# Changing a nanobody's interface with a bacterial four helix bundle protein

The starting design is a nanobody (VHH) that sits against its target, a bacterial four helix bundle protein, mainly through its CDR2 and CDR3 loops.

Starting binder: QVQLVESGGGLVQPGGSLRLSCAASGFTFSGSAMGWFRQDPGKEREFVAALGSSGRRAAYADSVKGRFTISRDNAKNTLYLQMNNPKPEDTAVYYCARASFNVYGPPVELYDYWGQGTQVTVSS

Target: MEYQDIDERTFKFSVRVIKMVLCLPNNVASWKIGGQVISSSTSINSNIVHARAGISKKDFVNHMRIALKEGKETKRWLEMIVAANLMNFKRLELLIKESNEIICILVTIIKKSIKSKY

Structure prediction before any mutation:
Amino acid sequence: MEYQDIDERTFKFSVRVIKMVLCLPNNVASWKIGGQVISSSTSINSNIVHARAGISKKDFVNHMRIALKEGKETKRWLEMIVAANLMNFKRLELLIKESNEIICILVTIIKKSIKSKY
Amino acid sequence: QVQLVESGGGLVQPGGSLRLSCAASGFTFSGSAMGWFRQDPGKEREFVAALGSSGRRAAYADSVKGRFTISRDNAKNTLYLQMNNPKPEDTAVYYCARASFNVYGPPVELYDYWGQGTQVTVSS
Repeated sequence: MEYQDIDERTFKFSVRVIKMVLCLPNNVASWKIGGQVISSSTSINSNIVHARAGISKKDFVNHMRIALKEGKETKRWLEMIVAANLMNFKRLELLIKESNEIICILVTIIKKSIKSKY
Repeated sequence: QVQLVESGGGLVQPGGSLRLSCAASGFTFSGSAMGWFRQDPGKEREFVAALGSSGRRAAYADSVKGRFTISRDNAKNTLYLQMNNPKPEDTAVYYCARASFNVYGPPVELYDYWGQGTQVTVSS
């Protein structure tokens, strides 16, 4: 089975989040939450890139764990955007789904990197 | 079915160069991340370099950074390791490996298929 490169996938996801934030209403809540979700989403990709720059398994796993934390935080912010009625769920459902898929991929990477399951 | 066949190993002098090749078959090479590892007898396999499926992103062990270059030719289903300025401590059997789930990096556990290896010996 072929999988998309996680580096490219998380980069594209971050761009989608940035574009979504540009569509939020012009108010202080949107400014604050928008800033947070841009920061967390771009940090996913940044930590994956840094994990590959690392020279050890421990360093790789540490960066992937940070990427996972940022992925979970990104999902939380997206859910808050919906819950606060800053954008409706229908507009965000594919982005939230993608955040879940990225989280699952990162969990799998971390588990494989620590011990073989296959 | 999946086959990885390394070639290009041999004797090289310090400061010289050597290019390793890995011919891949039995899978969609262009969709897979790939890596190079090396191993001395009695020791664990050591990460050398890895390359994403597009060939645009690479990872290197600190010990080889700036001296070795990983590359791929997706049209020829071939992975390469260009070894410039090799040192005696680079002497090892070099293995080509395919990353599972197109996920690459230093952990050996990320790789599900391995070649037979090719010996590189850097003269002292």

Numbering is sequential along each chain, without an antibody scheme. In CDR3, binder Pro106, Pro107 and Leu110 gather around target Phe60, near target Lys57 and Lys112. CDR2 faces target Asp7, Glu8 and Arg52. All structures and binding outcomes here are computational predictions, and none has been measured.

## Gly105Asn

Binder Gly105 in CDR3 only grazes target Phe60. Is the Gly105Asn variant predicted to out-bind the starting design?

Result: No, it ties, and the starting design remains the running best. Asn105 meets target Arg52 and forms a backbone hydrogen bond with target Ala53, but the pose shifts and binder Phe101 and Asn102 lose contacts with target Tyr3. The gains and losses may cancel.

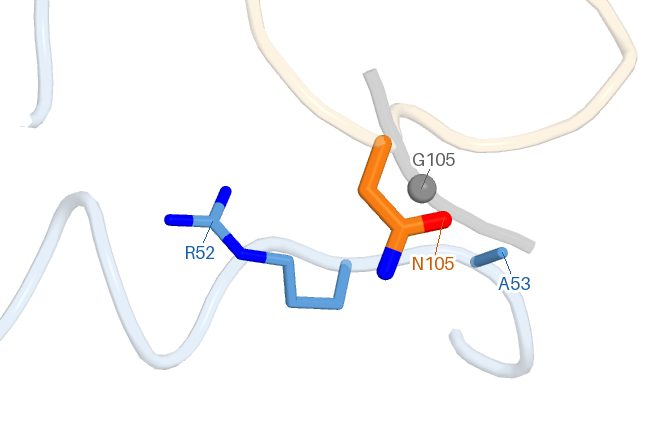
Gly105Asn near target Arg52 and Ala53, with the old binder laid onto the new pose (old side chain gray, new one orange, target residues blue). The close-ups each come from a single predicted structure, whose polar contacts are dashed; the text follows the consensus of the predictions, so the two can differ.

## Ser54Arg

Binder Ser54 in CDR2 lies just within reach of target Glu8. True or false: Ser54Arg would cost the binder some predicted binding.

Result: False; predicted binding is retained, but Ser54 stays. Arg54 forms a salt bridge with target Glu8 while approaching target Lys12, whose like charge may offset the benefit.

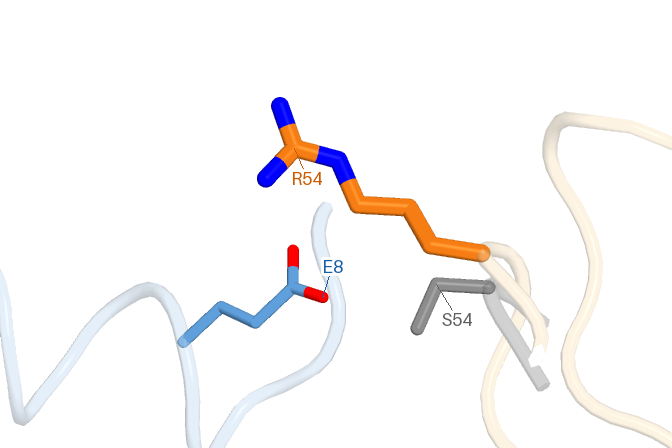
Ser54Arg beside target Glu8.

## Leu110Glu

Binder Leu110 in CDR3 rests against target Phe60. How would you characterise the predicted outcome of Leu110Glu?

Result: Impaired binding is predicted, so Leu110 stays. No reliable pose emerges, but placing a carboxylate against an aromatic face is probably costly.

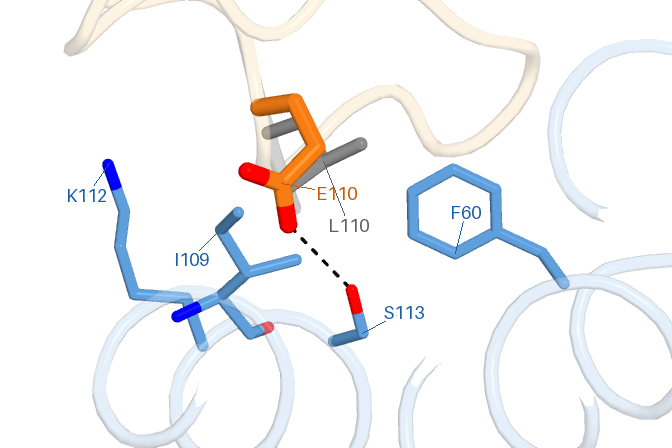
Leu110Glu with target Phe60, Ile109, Lys112 and Ser113.

## Ser53Leu/Phe101Val

Binder Ser53 in CDR2 brushes target Asp5, while binder Phe101 in CDR3 lies against target Tyr3 and Lys112. Can the Ser53Leu/Phe101Val variant out-bind the running best in the predictions?

Result: Yes, it is predicted to, and both changes are carried forward. Leu53 covers target Tyr3, Gln4 and Asp5, with a backbone hydrogen bond to Asp5. Val101 keeps target Lys112 but gives up Tyr3. Broader contact with the target's N-terminal loop may explain the gain, though neither change can be credited alone.

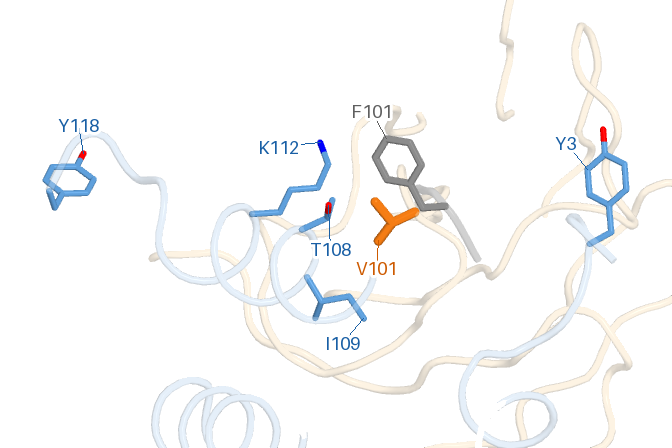
Phe101Val with target Tyr3, Thr108, Ile109, Lys112 and Tyr118.

## Leu53Met

Binder Leu53 now lies along target Tyr3, Gln4 and Asp5. True or false: Leu53Met would weaken modelled binding.

Result: False; modelled binding holds about level, and Leu53 stays. Met53 makes the same contacts, suggesting that either hydrophobic side chain can cover this loop.

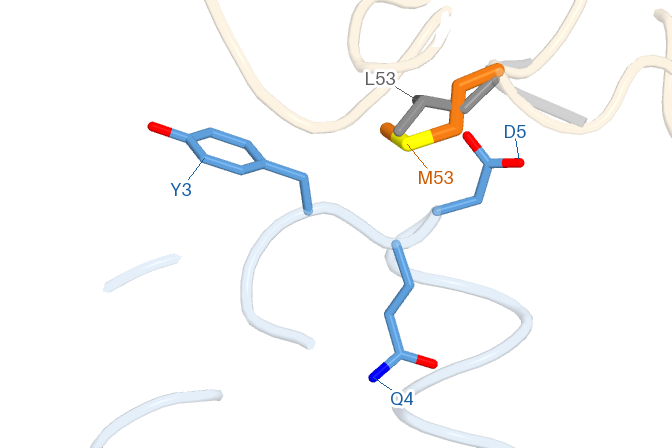
Leu53Met beside target Tyr3, Gln4 and Asp5.

## Tyr104Pro

Binder Tyr104 in CDR3 leans on target Arg52 and hydrogen bonds to it through the backbone. What is the computed binding outcome of Tyr104Pro?

Result: Computed binding improves, and Pro104 joins the running best. It still contacts target Arg52, without the hydrogen bond. That arginine now bonds to the backbone of binder Ala58 and lies close to binder Arg57. Proline may stiffen CDR3, or its smaller ring may let the target arginine settle against CDR2.

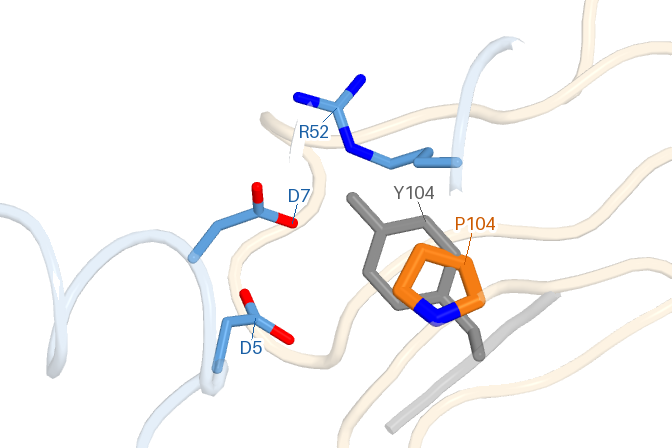
Tyr104Pro with target Asp5, Asp7 and Arg52.

## Arg56Ile

Binder Arg56 in CDR2 forms a salt bridge with target Glu8. Is the Arg56Ile variant expected to out-bind the running best?

Result: No, the prediction is a tie, and Arg56 stays. Ile56 hardly reaches target Glu8, so the lost salt bridge seems to contribute little, perhaps because water competes for both charges.

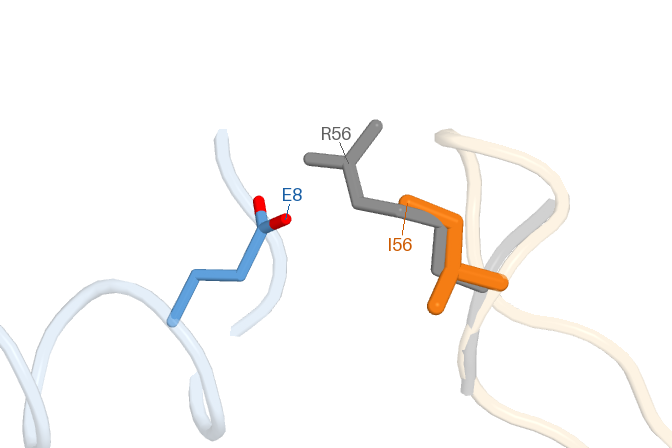
Arg56Ile near target Glu8.

## Glu109Gly

Binder Glu109 in CDR3 makes a salt bridge with target Lys57 and rests on target Ser113. True or false: Glu109Gly would sacrifice some predicted binding.

Result: False; it gains predicted binding, and Gly109 is kept. Glycine only skims target Lys112 and Lys115, and binder Leu110 loses contact with Lys112, so the contacts do not explain the gain. Glycine may allow a more comfortable backbone turn.

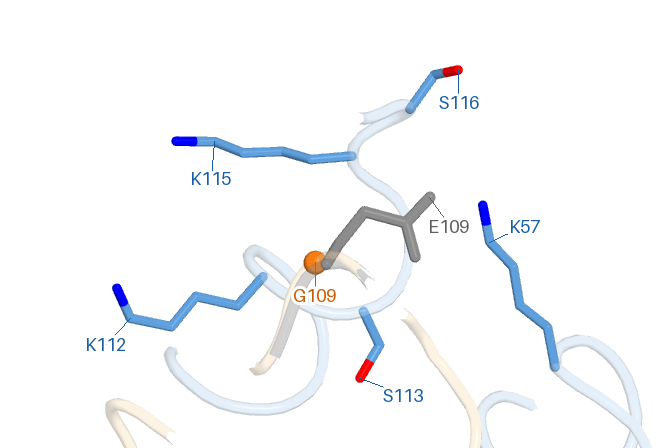
Glu109Gly with target Lys57, Lys112, Ser113 and Lys115.

## Val103Thr

Binder Val103 in CDR3 nestles among target Ile6, Phe60 and Ile109. How would you describe the modelled outcome of Val103Thr?

Result: Modelled binding is essentially unchanged, and Val103 stays. Of those partners, Thr103 keeps only target Ile109. Its similar branched shape may be enough despite the polar hydroxyl.

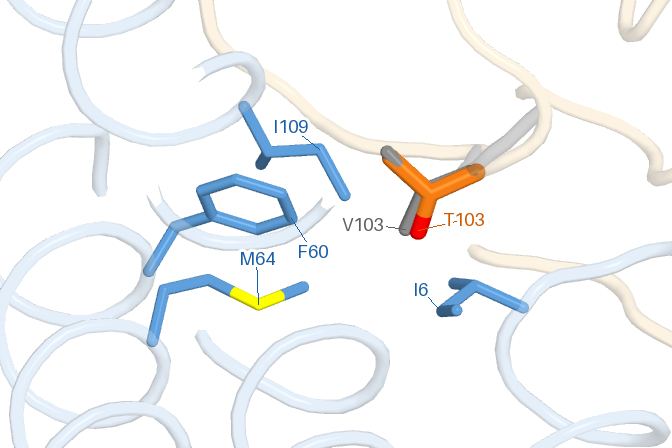
Val103Thr among target Ile6, Phe60, Met64 and Ile109.

## Pro107Val/Val108Ala

In CDR3, binder Pro107 contacts target Lys57, Phe60 and Ser113, while binder Val108 grazes target Lys117. Can the Pro107Val/Val108Ala variant beat the running best in computed binding?

Result: No, its computed binding falls short, and neither change is kept. Val107 retains proline's partners and Ala108 meets target Tyr118, but binder Leu110 comes away from target Ser113. Losing proline's backbone restraint may be responsible, although the two changes cannot be separated.

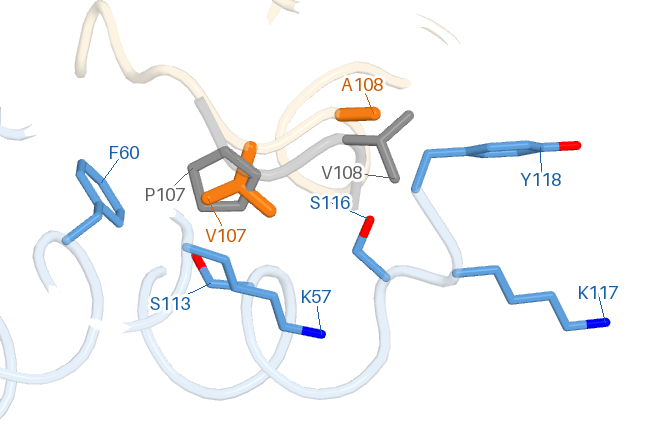
Pro107Val/Val108Ala with target Lys57, Phe60, Ser113, Lys117 and Tyr118.

## Arg57Ser

Binder Arg57 in CDR2 forms a salt bridge with target Asp7 and also lies against target Arg52. True or false: Arg57Ser would reduce predicted binding.

Result: False; predicted binding rises, and Ser57 is carried forward. It hydrogen bonds to target Asp7 and still touches target Arg52, while binder Ser54 gains a hydrogen bond to target Glu8. Serine probably satisfies the aspartate while removing repulsion between the arginines.

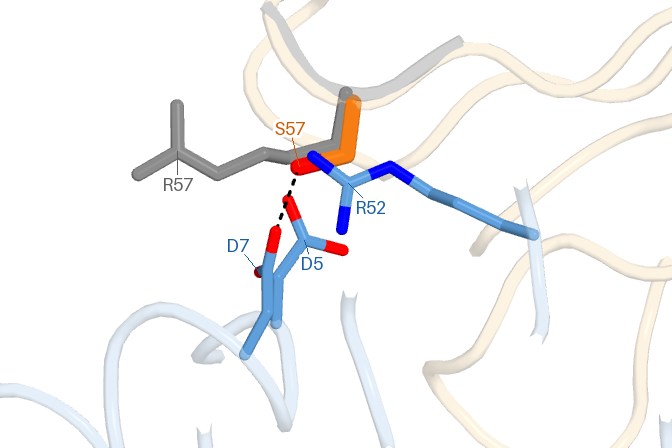
Arg57Ser beside target Asp5, Asp7 and Arg52.

## Pro107Met

Binder Pro107 sits against target Lys57, Phe60 and Ser113. How would you characterise the expected outcome of Pro107Met?

Result: Severely impaired binding is expected, and Pro107 stays. The variant has no dependable pose to inspect. Together with the earlier variant containing Val107, this suggests that proline's compact ring helps shape the loop.

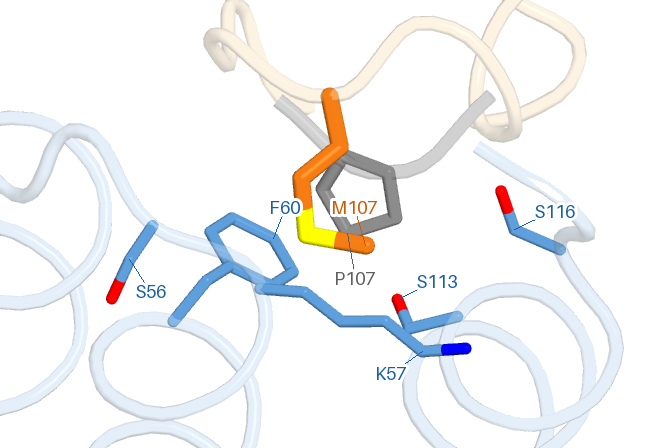
Pro107Met with target Ser56, Lys57, Phe60 and Ser113.

## Pro106Leu

Binder Pro106 in CDR3 also rests on target Phe60. Is the Pro106Leu variant predicted to out-bind the running best?

Result: No, it is predicted to fall far short, and Pro106 stays. Leu106 still touches target Phe60, but the pose moves. Despite some new contacts, binder Leu53 loses target Gln4, binder Ser57 loses target Arg52, and binder Ser100 loses its hydrogen bond to target Lys112. This proline likely helps seat both loops.

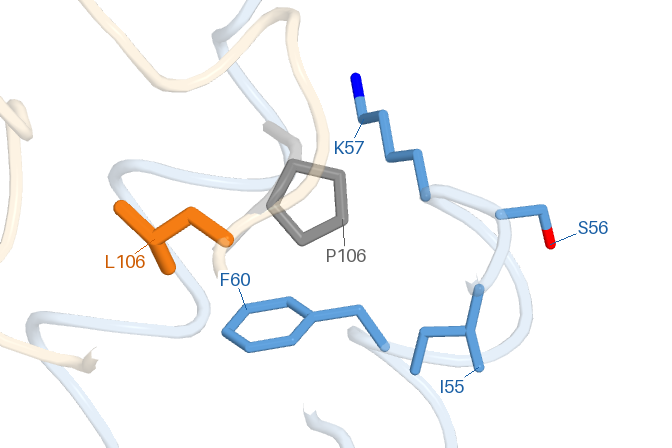
Pro106Leu near target Ile55, Ser56, Lys57 and Phe60.

## Ala59Gln

Binder Ala59 in CDR2 lies against target Arg52. True or false: Ala59Gln would cost the binder some computed binding.

Result: True, much of the computed binding is lost, and Ala59 stays. Gln59 hydrogen bonds to the backbone of target Arg52, and the pose shifts. Other contacts form around that arginine, but binder Leu53 parts from target Gln4 and binder Ser100 loses its bond to target Lys112. The longer side chain may push the binder out of position.

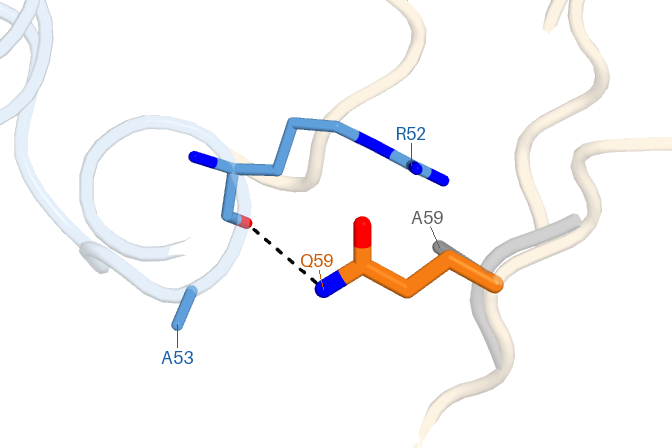
Ala59Gln near target Arg52 and Ala53, with the old binder laid onto the new pose.

## Leu110Met

Binder Leu110 now contacts target Phe60 and Ser113. What is the predicted binding outcome of Leu110Met?

Result: Predicted binding is greatly impaired, and Leu110 stays. The variant cannot be placed with confidence, so its contacts are unknown. Since both glutamate and methionine fare worse, leucine's branched shape may matter as well as its hydrophobicity.

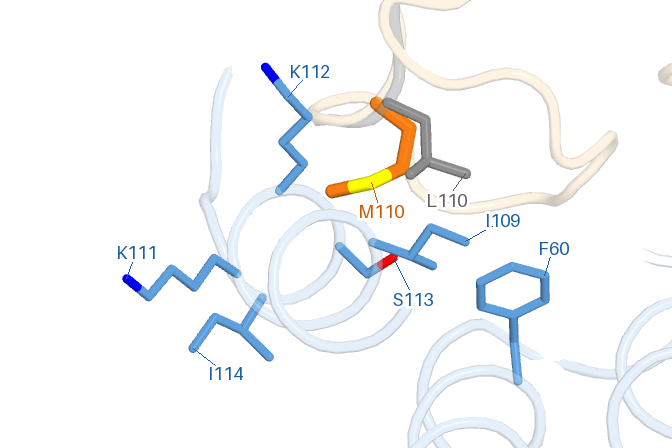
Leu110Met laid onto the earlier design's pose, near target Phe60, Ile109, Lys112 and Ser113.

## Ser54Thr/Gly109Thr

Binder Ser54 hydrogen bonds to target Asp5 and Glu8, while binder Gly109 lightly brushes target Lys112, Lys115 and Lys117. Can the Ser54Thr/Gly109Thr variant out-bind the running best when modelled?

Result: No, modelled binding falls short, and neither change is kept. Thr54 still bonds to both acids but loses serine's backbone hydrogen bond to target Asp5. Thr109 bonds to the backbone of target Lys112 and Ser113 and meets target Lys115 and Lys117. A branched side chain may strain either loop, but which change is responsible is unresolved.

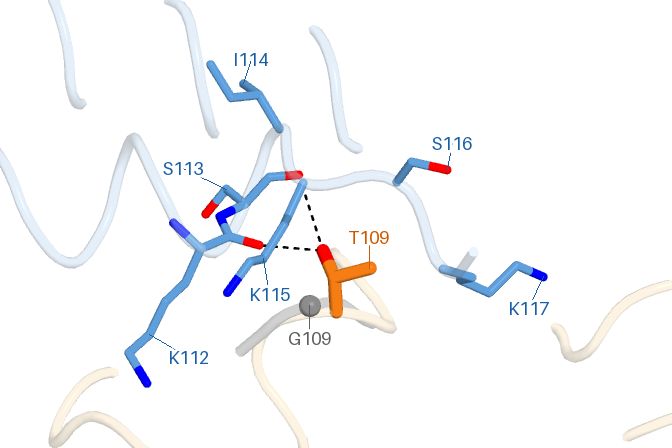
Gly109Thr beside the target stretch from Lys112 to Lys117.

## Gly109Glu

Binder Gly109 makes only glancing contact with target Lys112, Lys115 and Lys117. True or false: Gly109Glu would lower predicted binding.

Result: True, some predicted binding is lost, and Gly109 stays. Glu109 restores the original salt bridge with target Lys57, which apparently does not repay the cost of confining a charged side chain or losing glycine's flexibility.

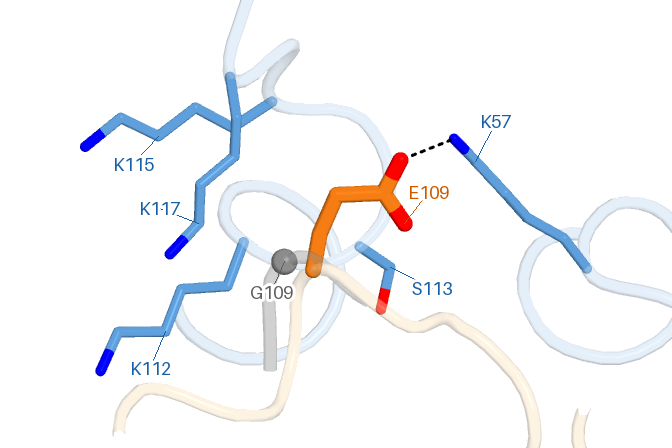
Gly109Glu with target Lys57, Lys112, Ser113, Lys115 and Lys117.

## The overall best design

The best design carries Ser53Leu/Arg57Ser/Phe101Val/Tyr104Pro/Glu109Gly. It is predicted to bind far better than the starting design, and its interface is modelled with confidence.

Final binder: QVQLVESGGGLVQPGGSLRLSCAASGFTFSGSAMGWFRQDPGKEREFVAALGLSGRSAAYADSVKGRFTISRDNAKNTLYLQMNNPKPEDTAVYYCARASVNVPGPPVGLYDYWGQGTQVTVSS

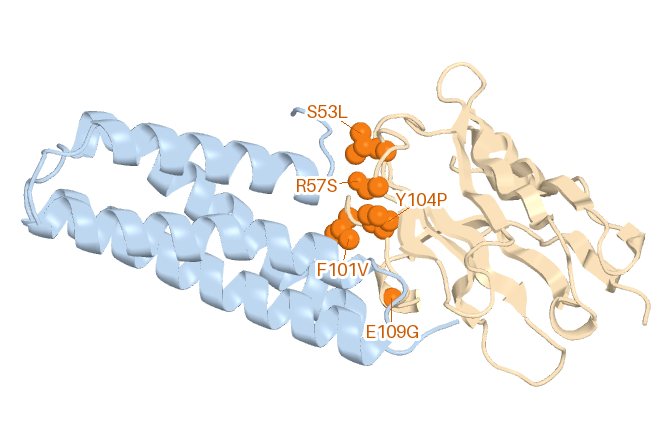
The whole final complex, with the target pale blue, the binder pale orange and the side chains that differ from the start as orange spheres.

## What this target wants from a binder

The predictions favor a closely fitted hydrophobic CDR3 around target Phe60, built from binder Pro106, Pro107 and Leu110. Even hydrophobic replacements there can be very costly, whereas binder position 103 accepts valine or threonine. Proline is favored over tyrosine at binder position 104, and glycine over glutamate at 109, possibly for their effects on loop shape.

In CDR2, the predictions favor leucine or methionine at position 53 against target Tyr3 to Asp5, tested only alongside Val101 in CDR3. Near target Asp7 and Arg52, they favor small, uncharged binder residues: Ser57 for hydrogen bonding and Ala59 for a close fit.

The predictions argue against lengthening binder residue 59, placing a positive charge beside target Arg52, or replacing the prolines on target Phe60. They also give little reason to pursue salt bridges, since those made from binder positions 54, 56, 57 and 109 bring no net predicted advantage over the alternatives tried alone.